Researcher: The target is the microcin J25-processing protein McjB C-terminal domain-containing protein from Bacillota.

Target sequence: MKLARKLRLLLGLDKTALLSYLEAFLLLGWARTLLFRKFSKVAPSLGERGQETGRESDSALTPSMWRVAHSIQTVSQYTPWDSKCLVRAIAGMKMLERRGIGSTLYLGTAKDEDGKLIAHAWLRSGSHYISGAEVMDRFVVVDKFAKSAGTRSITEVSHDW

Starting nanobody, numbered sequentially: QVQLVESGGGSVQPGESLRLSCQASGRISGFNSMAWYRQAPGKQRELVARIFRLGTLLYGDSAWGRFTISRDNTRNTVYLQMTSLNVEDTAVYYCNGRLRKGWLGINVEDYWGRGTQVTVSS

Modeller: Every structure and binding outcome here is a computational prediction, not a measurement.

Researcher: What does phenylalanine 52 to isoleucine do? In the binder's CDR2, Phe52 rests against the target's Tyr129, Met136 and Asp137.

Modeller: The mutant ranks far lower, so the parent stays. It cannot be placed reliably on the target. Isoleucine probably fails to cover the surface that the flat ring does.

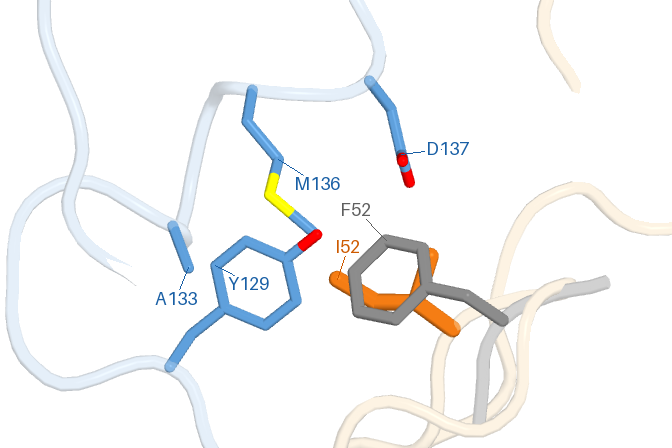
Phenylalanine 52 to isoleucine by the target's Tyr129, Met136 and Asp137, with the old side chain gray, the new orange and target residues blue. Dashes in these pictures mark polar contacts in a single prediction; only those that persist from model to model count as bonds in the text.

Researcher: And leucine 104 to arginine, in CDR3? The leucine only grazes the target's Val140.

Modeller: The modelled interaction gets much stronger, and this becomes the parent. Arginine brushes the target's Arg138 and Val140, while binder Leu57 settles against target His128. Such small changes hardly explain the gain.

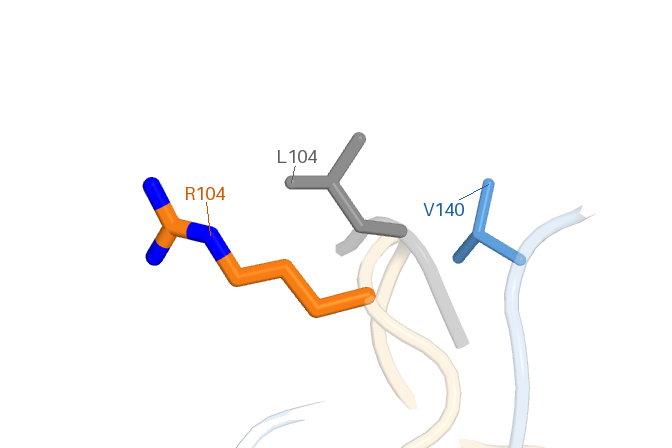
Leucine 104 to arginine near the target's Val140.

Researcher: CDR2's Leu57 now has that His128 contact, plus backbone hydrogen bonds to the target's Ser127 and Tyr129. What about leucine 57 to methionine?

Modeller: That is expected to hurt badly, so leucine stays. The backbone bonds survive but the His128 contact goes, suggesting that side-chain fit matters too.

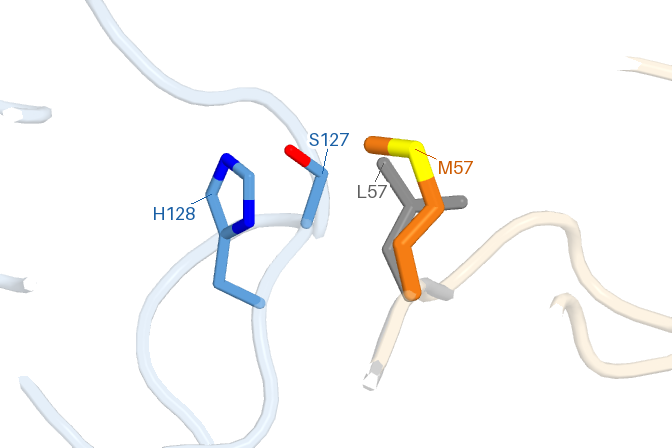
Leucine 57 to methionine beside the target's Ser127 and His128.

Researcher: How does arginine 98 to isoleucine fare? This CDR3 arginine lies against the target's Asp137.

Modeller: It ranks lower and is dropped. Isoleucine still touches Asp137, but plausibly misses the attraction a positive charge has for this acidic patch.

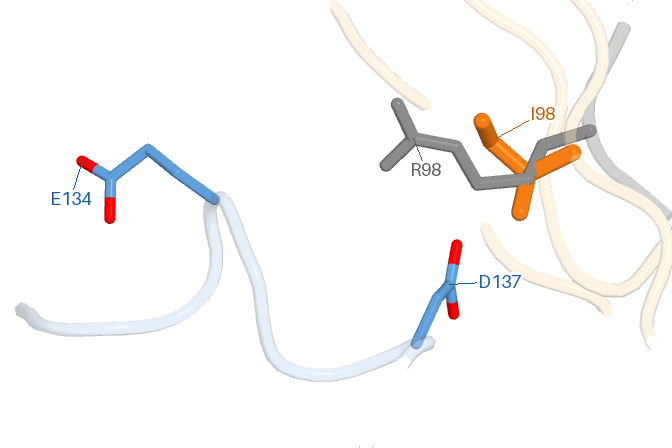
Arginine 98 to isoleucine by the target's Glu134 and Asp137.

Researcher: Suppose arginine 98 to isoleucine comes with leucine 54 to aspartate. CDR2's Leu54 leans on the target's Arg55.

Modeller: The pair is predicted to be deleterious, and neither is kept. Asp54 forms a salt bridge with Arg55, while Ile98 only skims target Asp137. The bridge apparently cannot make up for losing Arg98.

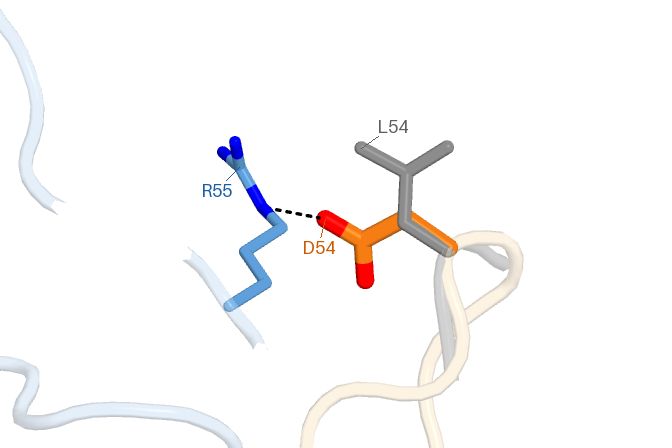
Leucine 54 to aspartate beside the target's Arg55.

Researcher: What about leucine 54 to tryptophan, at that same contact with target Arg55?

Modeller: It ranks far below the parent and is discarded. No dependable binding arrangement emerges; the large ring may crowd this spot.

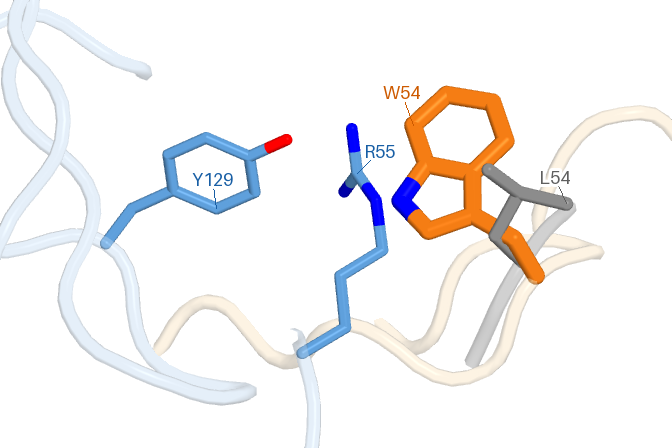
Leucine 54 to tryptophan by the target's Arg55 and Tyr129.

Researcher: And leucine 54 to tyrosine with arginine 100 to glutamine? CDR3's Arg100 touches the target's Asp137 and hydrogen-bonds to the backbone there and at Phe139.

Modeller: Together they are expected to hurt severely, so the parent stands. The mutant's placement is uncertain. Another ring at 54, the loss of Arg100's bonds, or both could be responsible.

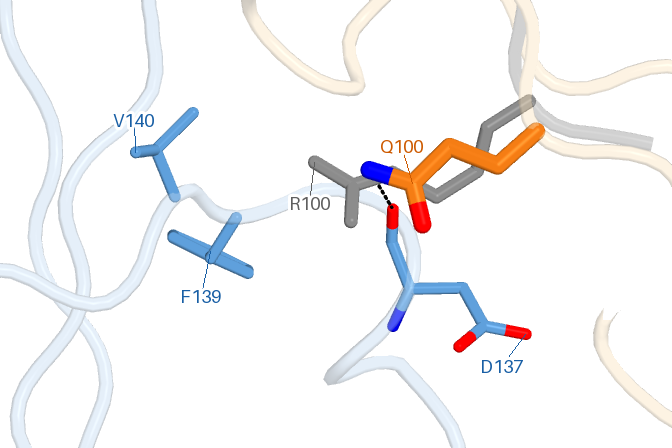
Arginine 100 to glutamine near the target's Asp137, Phe139 and Val140.

Researcher: What of tryptophan 103 to glutamate with aspartate 110 to glutamate? Neither CDR3 residue touches the target consistently.

Modeller: This mutant ranks higher and is the new parent. Both glutamates also lack lasting contacts. Binder Asp61 gains a hydrogen bond to target Trp66, and binder Thr56 switches its hydrogen bond from target Arg55 to Tyr129 while losing some packing. The effect seems indirect, and neither mutation can be singled out.

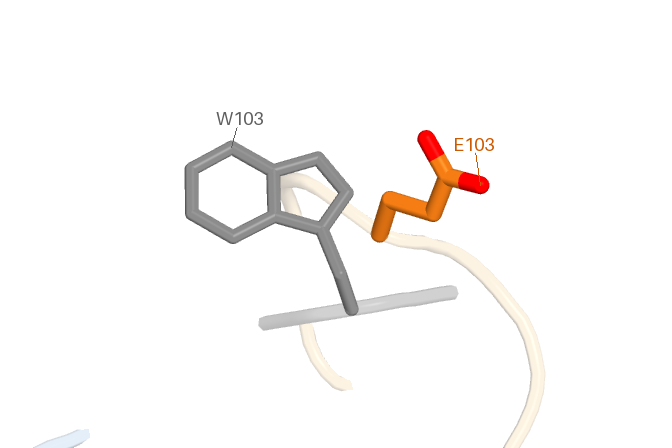
Tryptophan 103 to glutamate, with no target residue close enough to draw.

Researcher: CDR3's Leu99 has no persistent target contact either. Does leucine 99 to isoleucine matter?

Modeller: It is predicted to be neutral and is not kept. Isoleucine also stays clear of the target. Those new Thr56 and Asp61 bonds disappear while earlier contacts return, so they may not be decisive.

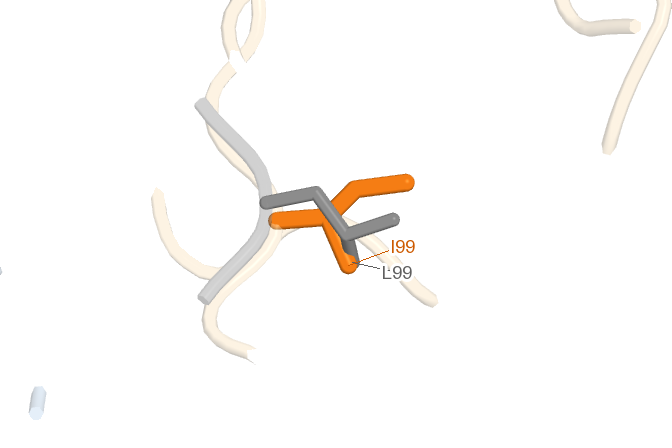
Leucine 99 to isoleucine, with no target residue within drawing range.

Researcher: How about leucine 54 to glutamate with leucine 57 to tryptophan? Leu54 now just brushes target Arg55, and Leu57 has its backbone bonds and target His128 contact.

Modeller: The ranking hardly moves, so the parent stays. Glu54 hydrogen-bonds to the target's Tyr129. Trp57 keeps the backbone bonds, lies against Ser127 and His128, and hydrogen-bonds to the latter. These gains may be offset by unseen costs, such as burying polar groups.

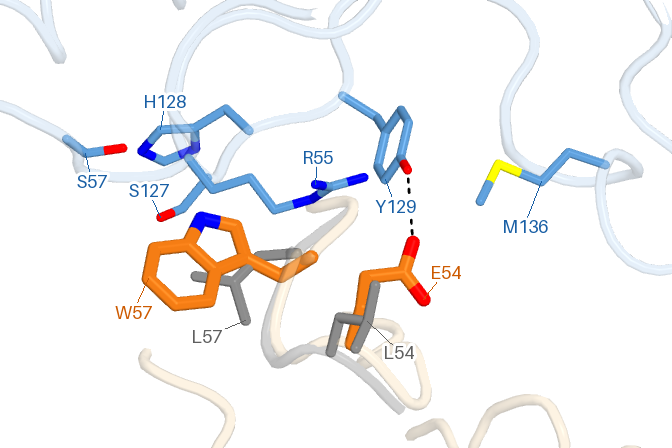
Leucine 54 to glutamate and leucine 57 to tryptophan near the target's Arg55, Ser127, His128 and Tyr129.

Researcher: And serine 33 to aspartate with leucine 54 to isoleucine? CDR1's Ser33 hydrogen-bonds to target Asp137, while Leu54 grazes target Arg55.

Modeller: The modelled interaction gets far weaker, and both are dropped. There is no trustworthy complex to inspect. Repulsion between Asp33 and the target's Asp137 is plausible, though the branched isoleucine could contribute.

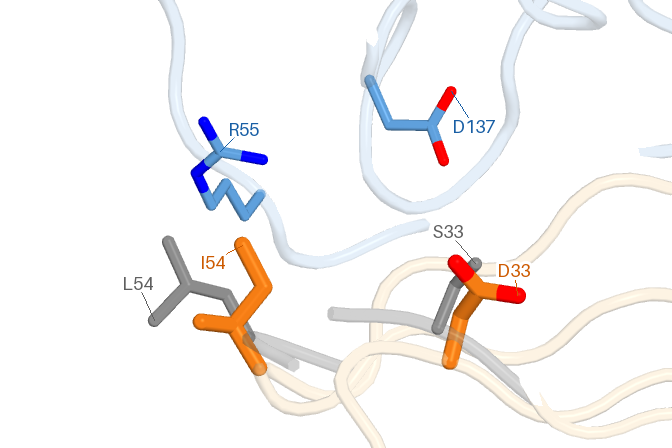
Serine 33 to aspartate and leucine 54 to isoleucine by the target's Asp137 and Arg55.

Researcher: What happens with threonine 56 to glycine? This CDR2 threonine contacts the target's Arg55, Ser127 and Tyr129, hydrogen-bonding to the tyrosine.

Modeller: It ranks about level with the parent, which stays. Glycine only skims Ser127 and Tyr129, so the threonine side chain seems dispensable.

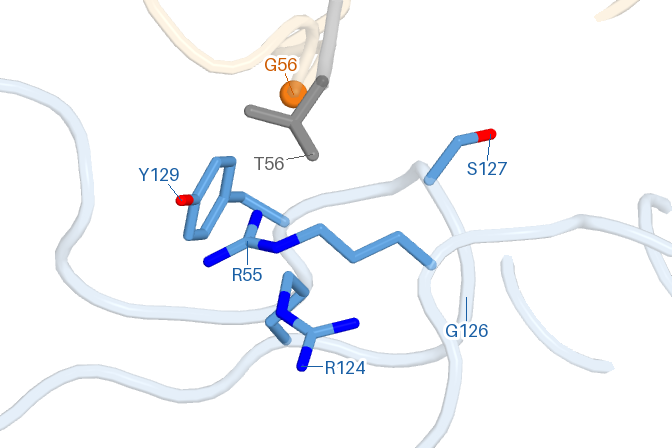
Threonine 56 to glycine near the target's Arg55, Ser127 and Tyr129.

Researcher: And arginine 98 to glycine? In this parent, Arg98 forms salt bridges with the target's Glu134 and Asp137 and hydrogen-bonds to the Glu134 backbone.

Modeller: That is predicted to be strongly deleterious, so arginine remains. Glycine holds no lasting contact, and binder Arg100 loses its bond to target Phe139. As with isoleucine, the charge is gone, and now so is the packing, which may explain the larger penalty.

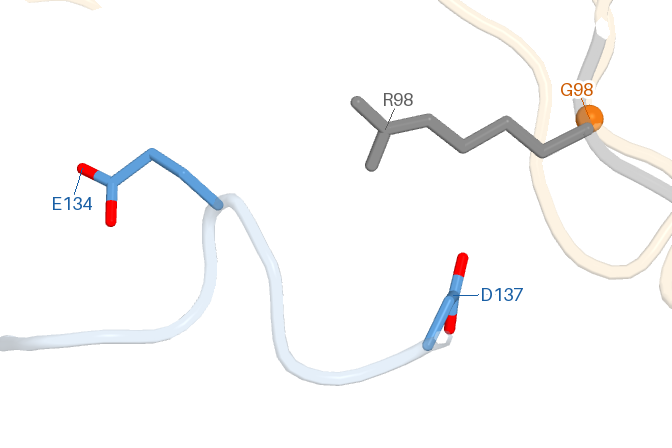
Arginine 98 to glycine by the target's Glu134 and Asp137.

Researcher: What about leucine 54 to aspartate with threonine 56 to glycine? Both old residues reach target Arg55, the leucine only lightly, and Thr56 also contacts target Ser127 and Tyr129.

Modeller: The combination is expected to help and becomes the parent. Asp54 makes a salt bridge with Arg55 and takes over the hydrogen bond to Tyr129, while Gly56 makes only slight contact. Glycine alone is neutral, which points to aspartate, although it may need the room or flexibility glycine provides.

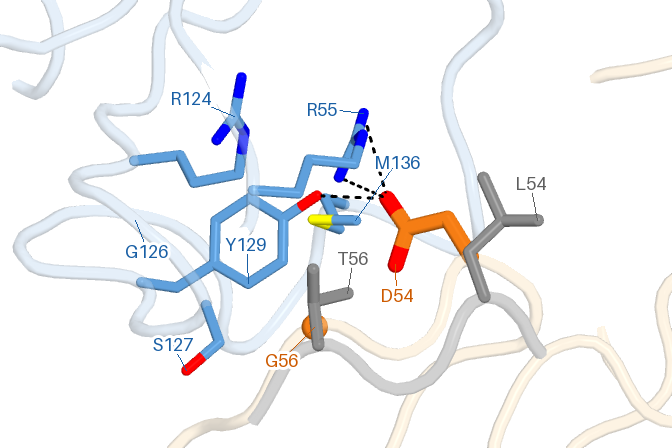
Leucine 54 to aspartate and threonine 56 to glycine near the target's Arg55, Ser127 and Tyr129.

Researcher: CDR1's Asn32 now sits against target Asp137. What does asparagine 32 to leucine do?

Modeller: The modelled interaction is essentially unchanged, and asparagine stays. Leucine keeps the contact, which apparently needs no polar group. Elsewhere, binder Val108 reaches Asp137, while binder Arg100 and Arg104 lose hydrogen bonds.

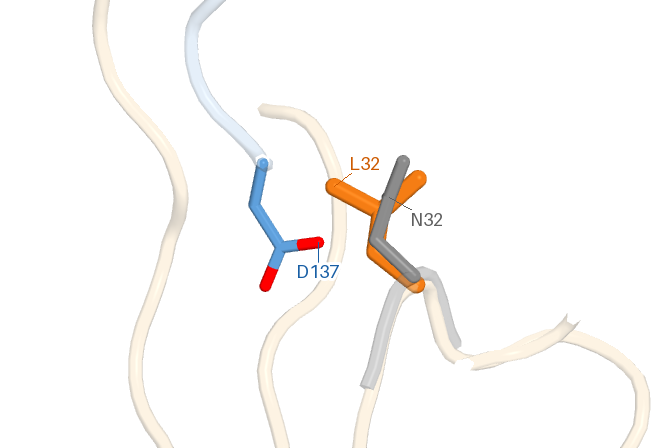
Asparagine 32 to leucine beside the target's Asp137.

Researcher: And leucine 58 to threonine? This CDR2 leucine nestles against the target's Ala133 and Glu134.

Modeller: The mutant ranks much lower and is set aside. Threonine touches only Ala133, and binder Asp61 loses its bond to target Trp66. The shorter, more polar side chain probably leaves this patch poorly covered.

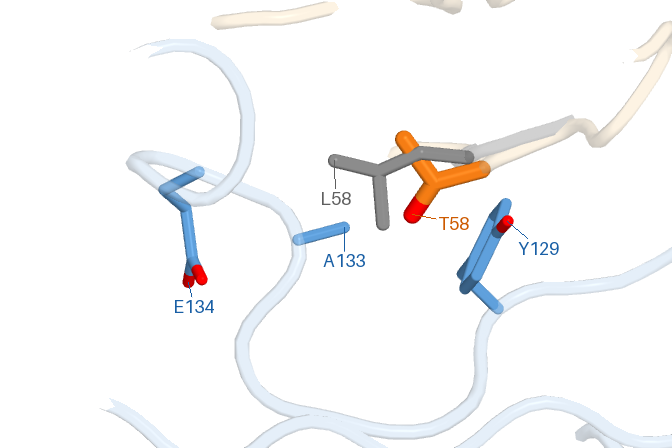
Leucine 58 to threonine by the target's Tyr129, Ala133 and Glu134.

Researcher: What of arginine 100 to tyrosine with glycine 105 to lysine, both in CDR3? Arg100 bonds to the target backbone at Asp137 and Phe139, and Gly105 brushes target Ala110, Lys111 and Arg138.

Modeller: They are predicted to be neutral together, so the parent stays. Tyr100 lies against the target's Asp137 and Arg138, and Lys105 against Arg138, but binder Ser33 and Arg98 lose their hold on Asp137. New packing may balance the lost polar bonds.

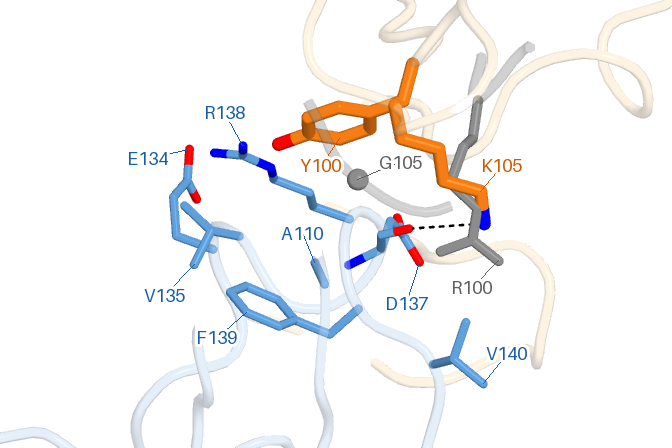
Arginine 100 to tyrosine and glycine 105 to lysine near the target's Ala110, Asp137, Arg138 and Phe139.

Researcher: Which design comes out best overall?

Modeller: The one carrying Asp54, Gly56, Glu103, Arg104 and Glu110. It ranks far above the start, with a confidently predicted interface.

Its sequence: QVQLVESGGGSVQPGESLRLSCQASGRISGFNSMAWYRQAPGKQRELVARIFRDGGLLYGDSAWGRFTISRDNTRNTVYLQMTSLNVEDTAVYYCNGRLRKGERGINVEEYWGRGTQVTVSS

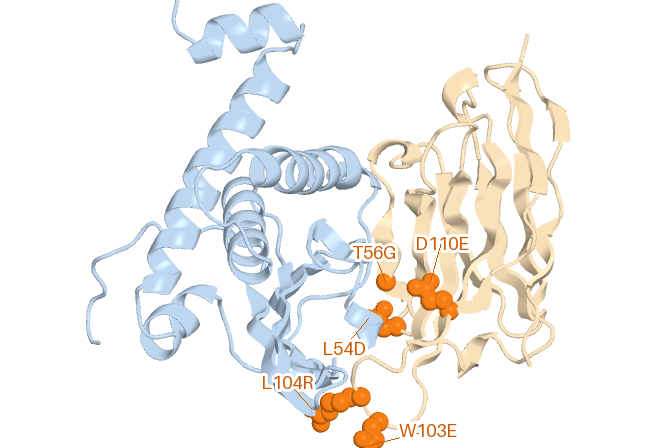
The final complex, with the target pale blue, the binder pale orange and side chains that differ from the start as orange spheres.

Researcher: So what does this target want from a binder?

Modeller: The predictions favor a closely fitted CDR2: an aromatic ring at 52 against target Tyr129 and Met136, leucine at 57 with its backbone paired to target Ser127 and Tyr129, and leucine at 58 over target Ala133 and Glu134. They also favor aspartate at 54 facing target Arg55, together with glycine at 56.

The target's acidic Glu134 and Asp137 are best met by binder Arg98, supported by hydrogen bonds from Ser33 and Arg100, though Arg100 is replaceable in one combination. Arginine is preferred at 104, which ends up hydrogen-bonded to target Thr109, and the glutamate pair at 103 and 110 seems to help indirectly. Framework residues Asp61 and Trp64 contact the target helix around Trp66, but are untested.

The predictions argue against removing Arg98, isoleucine at 52, methionine at 57, threonine at 58, bulky rings at 54 and, less certainly, a negative charge at 33.